Interviewer: What is the target?

Designer: A LytTR family transcriptional regulator from Absicoccus porci, possibly just one domain of it. The site consists mostly of strands, with some loop residues.

Interviewer: The target sequence is MKVVYEQVHEMEEESAYIRAVEKTSTIQSAIDLLKSGDGVIWCRHQNKIIRIPMHQIYYVESVDKHTYVYLMNTWYETKHRLYELENVLDPLFARCSKAMIINLRKVKQVQYEMGGRMRAELFNGEEVIISRSYVKEIKRRLDL

The starting binder, a nanobody numbered sequentially along its chain, is EVQLVESGGGLVQAGGSLRLSCVASGITFGNFKTAWYRQPPGNERDWVATISFNGQPYADSVKGRFTVSRDNAKNTLYLQMNSLEPEDTATYYCWDQRAEIWGQGTLVTVSS

In silico complex, binder last:
């Protein structure tokens, strides 16, 4: 596919325009990526409510009724439950265990682990486990 | 064989401090998550604190009093417990995400 980049002035509206014979899985993933750049999750920090762009999120984890949103080198709490976040987070987020949703864009590499599990190394160096029941879907999403 | 061995529990007066250790063998903690849980007598196991690559969230009941840390060179997870209260009486367990295993626990008893 031929790809052209054109820089526009900072005051212009940004857009993307894709022409193809058919919408392949690769094209759908690119569309999803471009659409997700504007999404946010509202989080809490001390007594403030802050906006966290979805593209900065590495993963989300639920622990003991608390939901934490992890970034490259920091984390915040959100009031949303993990179930609610599955409906709000864009399509390149995937459940990787009962308690965790991972941003597939942040996965640097994966390896098989014992017991039918996988481990993922994220681009910040953090490693997480993909539980057995989630491996098949994540492999499909990563085209493995 | 992969094992987690907790130590450092004991009897302490209210207001006192203890430091728990968890040593892993057969596996390294690495950049995976590890955590402390506790089980009060006759109750279910409760989450206490997690240490991850870039975060250290705590349960509300211990925030400000407990500090979790990890020394990857010694393959050891720590829990510093300050200002202990009788409600902190429990068996404390180390949990490792990668191996998905628990240690045998170390008992902490806080007397009034």
């Amino acid at each position: 596919m031929k790809v052209v980049y054109e820089q526009v002035h900072e005051m212009e509206e940004e857009s993307a325009y894709i022409r193809a014979v058919e919408k392949t899985s690769t094209i759908q993933s690119a569309i999803d990526l471009l659409k997700s750049g504007d999404g946010v999750i509202w989080c809490r920090h001390q007594n403030k409510i802050i906006r966290i762009p979805m593209h900065q999120i590495y993963y989300v984890e639920s622990v003991d009724k608390h939901t934490y949103v992890y970034l490259m080198n920091t984390w915040y709490e959100t009031k949303h439950r993990l179930y609610e976040l599955e409906n709000v987070l864009d399509p390149l987020f995937a459940r990787c265990s009962k308690a965790m949703i991972i941003n597939l864009r942040k996965v640097k590499q994966v390896q098989y682990e014992m017991g039918g599990r996988m481990r993922a190394e994220l681009f910040n160096g953090e490693e997480v486990i993909i539980s057995r029941s989630y491996v098949k879907e994540i492999k499909r999403r990563l085209d493995l | 064989e992969v094992q987690l061995v907790e130590s450092g529990g004991g009897l302490v007066q209210a207001g006192g401090s203890l430091r728990l250790s968890c040593v892993a063998s057969g596996i390294t903690f690495g950049n995976f998550k590890t955590a402390w849980y506790r089980q009060p007598p006759g109750n279910e196991r409760d989450w206490v604190a997690t240490i991850s690559f870039n975060g250290q969230p705590y349960a509300d009941s211990v925030k400000g009093r407990f500090t979790v840390s990890r020394d990857n060179a010694k393959n050891t997870l720590y829990l510093q417990m300050n200002s202990l209260e009788p409600e902190d009486t429990a068996t404390y367990y180390c949990w490792d995400q990668r191996a998905e295993i628990w240690g045998q626990g170390t008992l902490v008893t806080v007397s009034s």

How are the swaps judged?

Designer: Each trial is compared with the incumbent, the best design so far. All structures and outcomes are computed, not measured.

Interviewer: Will the target be bound less tightly after Q97N, in CDR3?

Designer: Yes, far less tightly, by prediction. Binder Gln97 rests against target Ile129, while the asparagine version has no reliable pose. Shortening the side chain may put that contact out of reach.

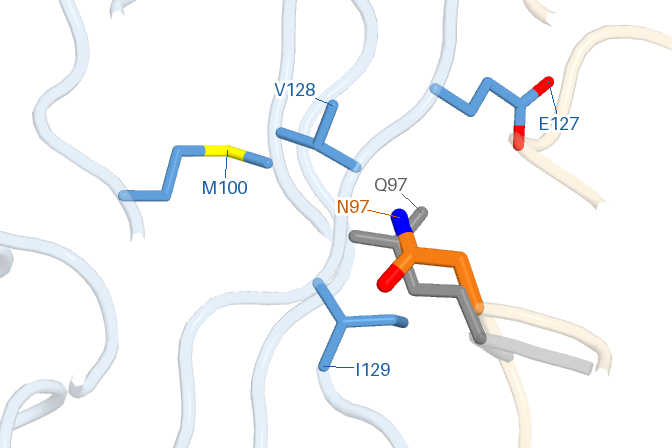
Q97N near target Glu127 and Ile129, with the old side chain gray, the new one orange and target residues blue. Each close-up shows one of several predicted models, with close polar atoms joined by dashes; the text goes by what most predictions agree on, which may be fewer bonds.

Interviewer: Is the N54M version, changed in CDR2, a better binder than the incumbent?

Designer: No, it's predicted to be much poorer. Binder Asn54 hydrogen-bonds to the target backbone at Leu71 and Met72 and touches Asn73. Methionine lacks the amide for those bonds, which may be why no convincing complex emerges.

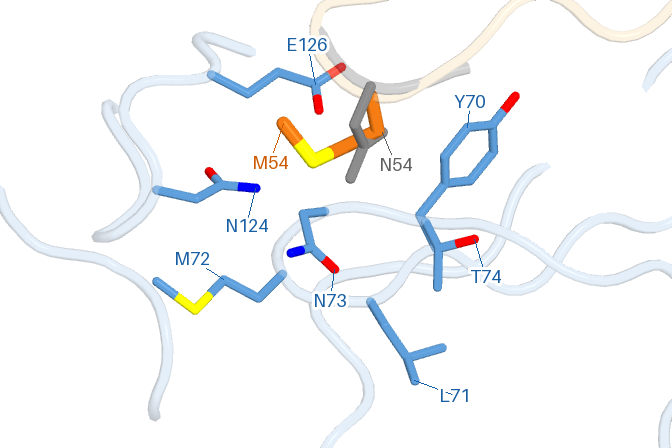
N54M beside target Leu71, Met72 and Asn73.

Interviewer: Is K33R, in CDR1, tolerated without loss of affinity?

Designer: No, predicted affinity falls. Binder Lys33 forms a salt bridge with target Glu61 and hydrogen bonds with Tyr59 and Tyr70. Arginine keeps the bridge and reaches Met100, but loses both tyrosine bonds, so charge alone seems insufficient.

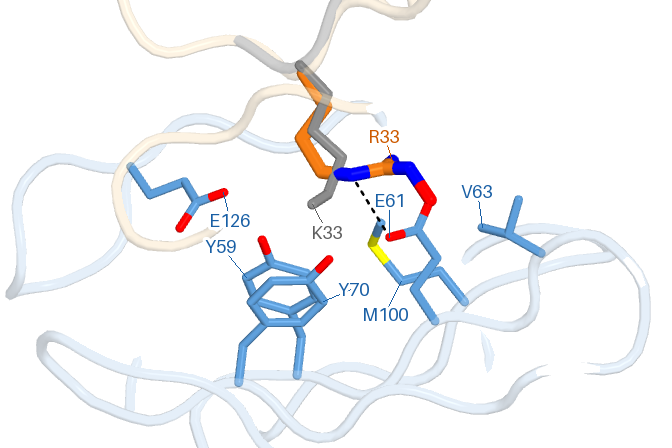
K33R among target Tyr59, Glu61 and Tyr70.

Interviewer: Does P57I, in CDR2, loosen binding?

Designer: No, modelled binding tightens. Binder Pro57 lies against target Tyr68 and Trp75. Isoleucine keeps both and adds Val63, probably covering this hydrophobic patch more fully. Binder Asn54 meanwhile trades its bond to target Met72 for contact with Tyr70. P57I is carried forward.

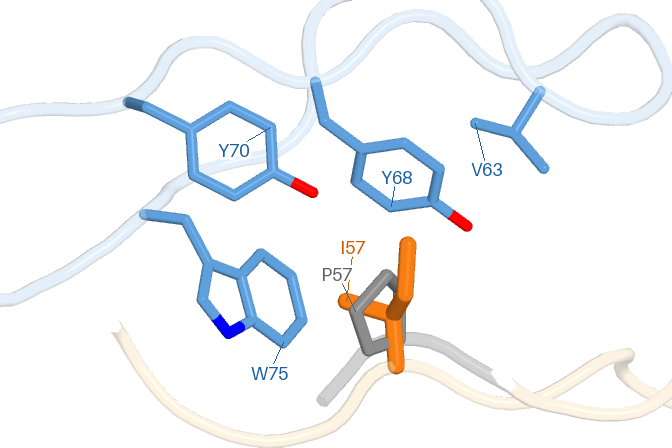
P57I with target Val63, Tyr68 and Trp75.

Interviewer: Do F53W in CDR2 and R98L in CDR3 together make a better binder?

Designer: No, the two designs are predicted to be on par. Tryptophan keeps phenylalanine's contacts with target Asn124 and Glu126, adding Gly125 and a bond to the Asn124 backbone. Leucine gives up arginine's salt bridge to target Glu113, but keeps the backbone bond to Arg117 and removes a positive charge near Arg119. Gains and losses may cancel, and the incumbent stays.

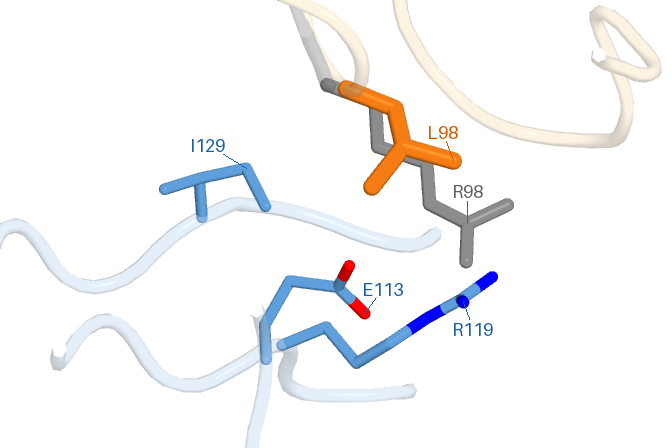
R98L near target Glu113, Arg119 and Ile129.

Interviewer: Is Q97N tolerated now that the binder has Ile57?

Designer: No, computed affinity drops sharply. Gln97 only grazes the target here. Asparagine gains a backbone bond to target Arg117, while binder Phe32 loses contact with target Val128. These small shifts don't explain so large a loss.

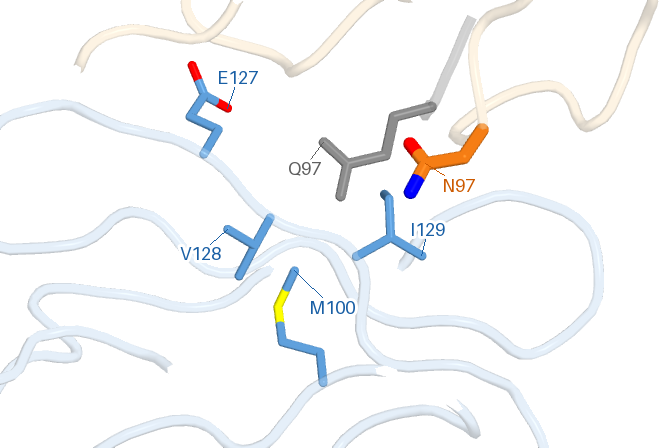
Q97N beside target Met100, Val128 and Ile129.

Interviewer: Is the target held less tightly with F32L in CDR1 plus R98Y?

Designer: Yes, less tightly in the model. Binder Phe32 covers target Arg119, Glu127, Val128 and Ile129, and the smaller leucine misses Arg119. Tyrosine at 98 replaces the salt bridge to target Glu113 with a hydrogen bond. Either change could be responsible.

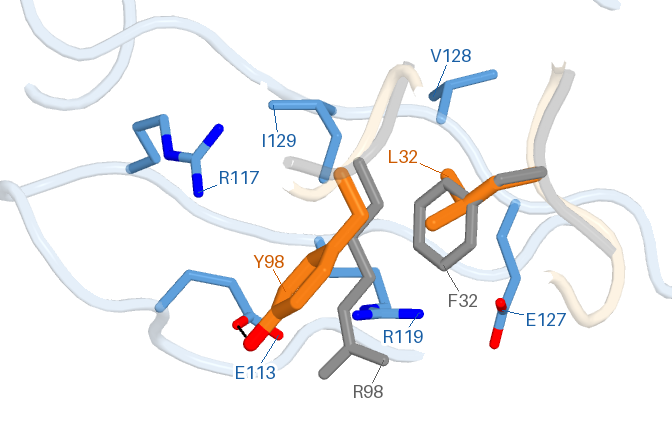
F32L and R98Y around target Glu113, Arg119 and Ile129.

Interviewer: Does S52L, in CDR2, improve on the incumbent?

Designer: No, it's a far poorer predicted binder. Serine just brushes target Tyr70 and Glu126, whereas leucine presses against Tyr70 and Trp75. But binder Lys33 loses target Tyr59, and binder Asn31 loses its backbone bond to target Glu127. The added bulk seems to displace CDR1.

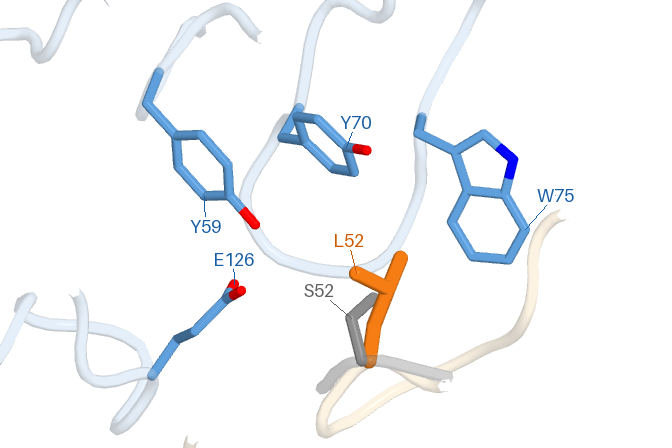
S52L among target Tyr59, Tyr70 and Trp75.

Interviewer: Can CDR1 take N31W and F32N without losing affinity?

Designer: No, the predicted loss is large, and the binder has no dependable placement. In the incumbent, Asn31 bonds to the target backbone at Gly125 and Glu127, while Phe32 covers the adjoining surface. Removing both the small amide and the ring may undo that fit, though their effects can't be separated.

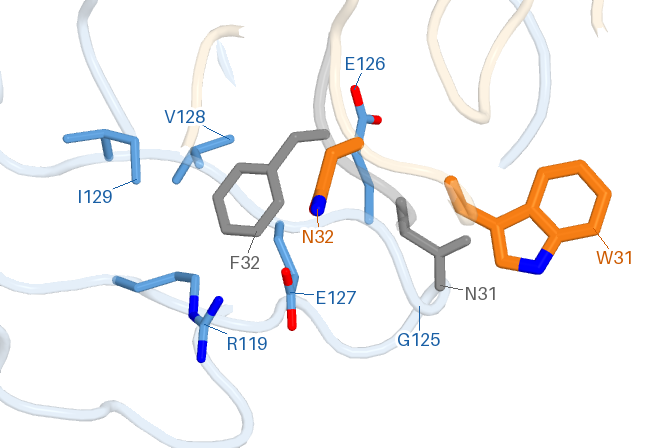
N31W and F32N near target Gly125, Glu127 and Ile129.

Interviewer: Will F32Y with R98Y weaken binding?

Designer: Yes, it's expected to. Tyrosine at 32 adds hydrogen bonds to target Arg119 and Glu127 but loses Val128. Tyrosine at 98 again turns the salt bridge to target Glu113 into a hydrogen bond. New polar bonds may not repay the cost of shedding water, but neither swap is isolated.

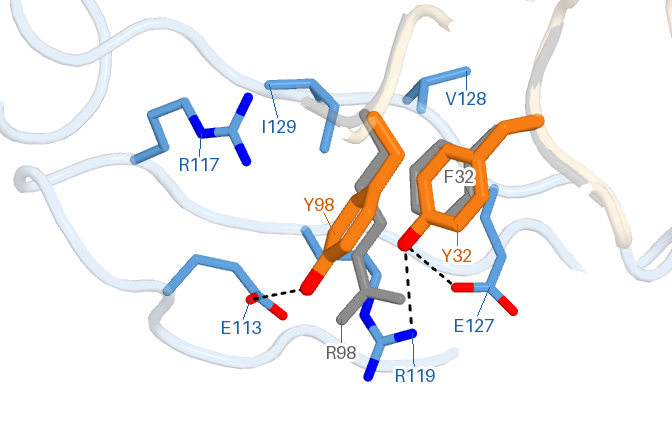
F32Y and R98Y with target Glu113, Arg119 and Glu127.

Interviewer: Is the G55P version, changed in CDR2, the better binder?

Designer: No, it's computed to be about level. Glycine has no lasting target contact. Proline meets target Thr74 and Trp75 and makes a backbone bond to Trp75, but binder Asn54 loses its bond to target Leu71. That looks like an even trade, and the swap isn't kept.

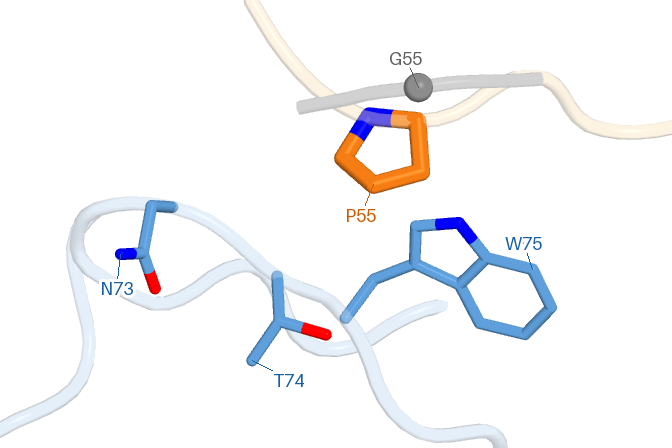
G55P beside target Thr74 and Trp75.

Interviewer: Is K33A tolerated?

Designer: No, predicted affinity plunges, and no credible pose remains. Alanine can't supply lysine's salt bridge to target Glu61 or its bonds to Tyr59 and Tyr70. Arginine, which keeps the bridge, costs less, suggesting that both the charge and its placement matter.

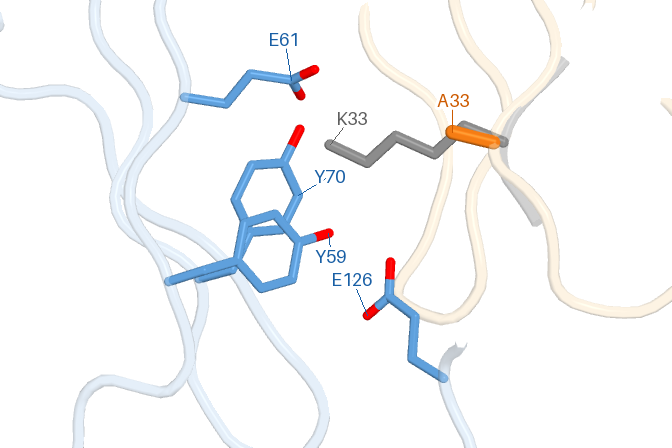
K33A laid onto the earlier design's pose, near target Tyr59, Glu61 and Tyr70.

Interviewer: Is binding looser with F32K and R98W?

Designer: Yes, much looser by prediction. Lysine at 32 keeps only a faint touch on target Glu127. Tryptophan at 98 covers the target surface that Phe32 vacates, but has no bridge to Glu113. Binder Asn31 also loses its backbone bond to target Glu127. Apparently, covering that surface from CDR3 doesn't compensate.

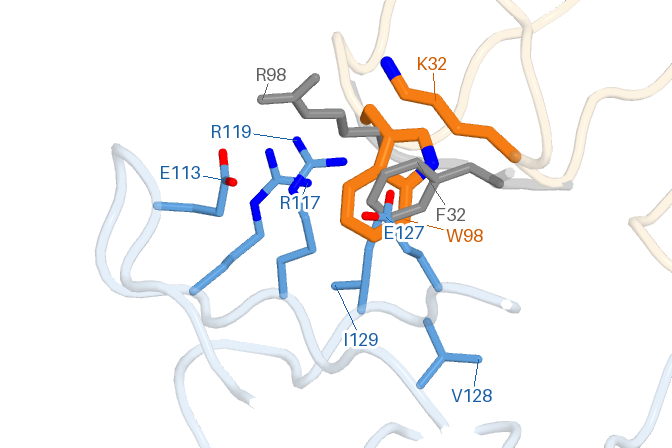
F32K and R98W around target Glu113, Arg119 and Ile129.

Interviewer: Do F53L and Q56A, both in CDR2, beat the incumbent?

Designer: Yes, they give the better predicted binder. Phenylalanine at 53 touches target Asn124 and Glu126, while leucine sits against Gly125 and Glu126. Position 56 only skims target Trp75, before and after. The contacts don't clearly explain the gain or assign it to either swap. Both are carried forward.

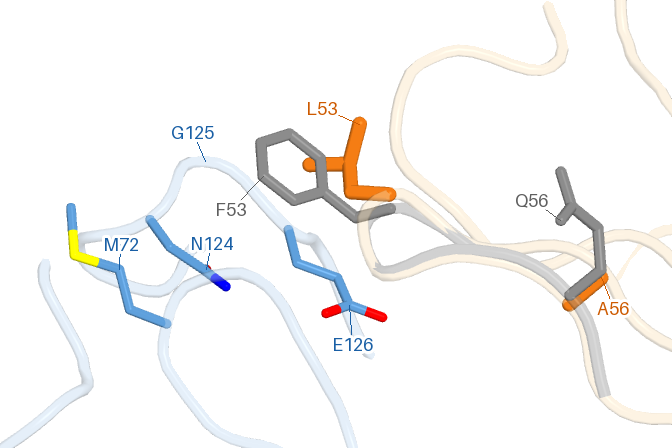
F53L and Q56A near target Asn124, Gly125 and Glu126.

Interviewer: Is affinity preserved with S52Y and A59Y in CDR2?

Designer: No, modelled affinity falls. Position 59 hardly reaches target Asp64 either way. Unlike serine, tyrosine at 52 leans on target Tyr70, Trp75 and Glu126. Binder Ile57 shifts from target Val63 to Tyr70, and binder Asn54 switches its bond from target Leu71 to Met72. Crowding at 52 is plausible, though this pair can't establish it.

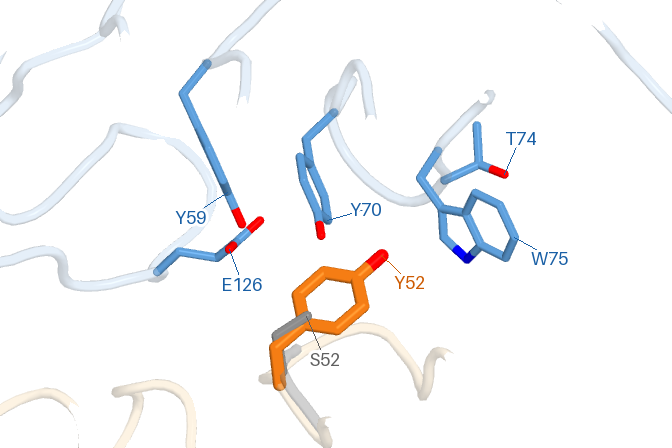
S52Y among target Tyr70, Trp75 and Glu126.

Interviewer: With Leu53 and Ala56 in the binder, does G55P loosen its hold?

Designer: No, the predicted hold tightens. Where glycine grazes target Trp75, proline rests on it and makes a backbone bond. Binder Asn54 again loses its bond to target Leu71, but now gains one to the Thr74 backbone, and binder Ser52 bonds to target Glu126. Proline restricts the backbone, which may help with these new neighbours. G55P joins the incumbent.

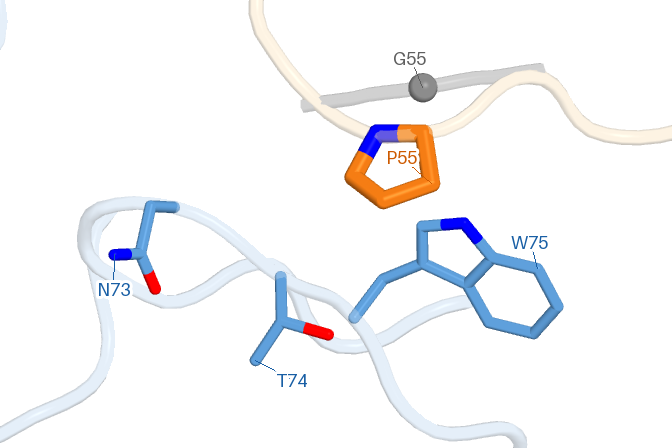
G55P with target Asn73, Thr74 and Trp75.

Interviewer: Does N31L with S52K make a better binder?

Designer: No, a much poorer one by prediction. Leucine at 31 touches target Gly125 through Glu127 but loses both of asparagine's bonds to that backbone. Lysine at 52 replaces serine's bond with salt bridges to target Glu126 and Glu61, and bonds to Tyr59. Binder Lys33 loses target Tyr59, so the lysines may be competing, though either swap could drive the loss.

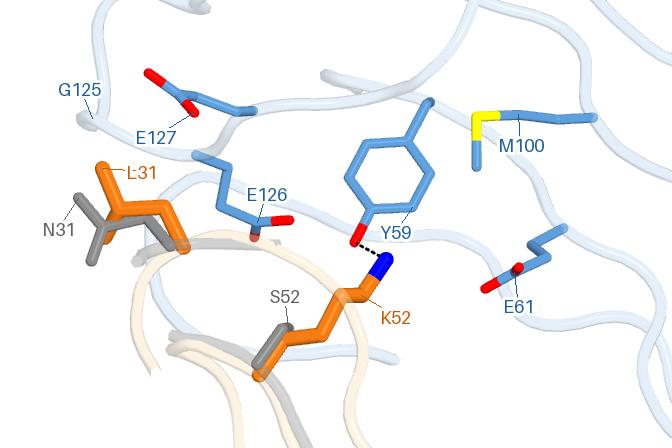
N31L and S52K near target Tyr59, Glu61 and Glu126.

Interviewer: Which design is best overall?

Designer: The one carrying F53L, G55P, Q56A and P57I. It's predicted to bind far better than the start, with a confidently modelled interface.

Its sequence is EVQLVESGGGLVQAGGSLRLSCVASGITFGNFKTAWYRQPPGNERDWVATISLNPAIYADSVKGRFTVSRDNAKNTLYLQMNSLEPEDTATYYCWDQRAEIWGQGTLVTVSS

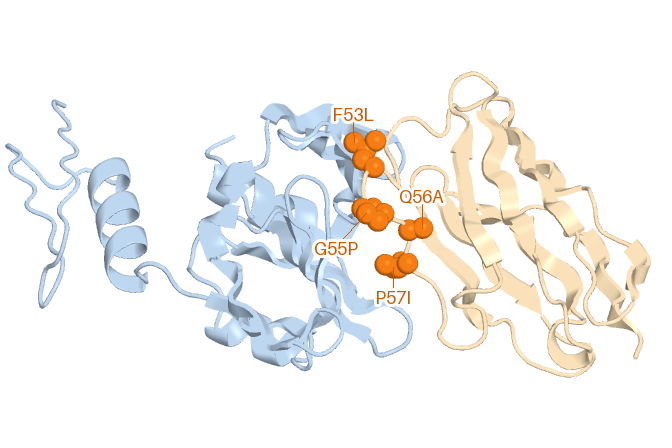
The whole final complex, target pale blue and binder pale orange, with side chains that differ from the start as orange spheres.

Interviewer: What does this target want from a binder?

Designer: The predictions favor lysine at 33 for target Glu61, Tyr59 and Tyr70, asparagine at 54 for the target loop around Thr74, and glutamine at 97 beside target Ile129. They also support keeping Asn31 and Phe32 along the target's Glu127 strand, although those change only in paired swaps. Binder Arg98 bridges to target Glu113 but looks replaceable in at least one combination. Binder Trp47 against target Val63 and binder Glu100 paired with target Arg117 also contribute contacts, but go untested.

In CDR2, the predictions favor hydrophobic isoleucine at 57 over target Val63, Tyr68 and Trp75, and proline at 55 when accompanied by Leu53 and Ala56. They argue against bulk at 52, where the small serine fares best, and against adding contacts at the expense of CDR1's hydrogen bonds.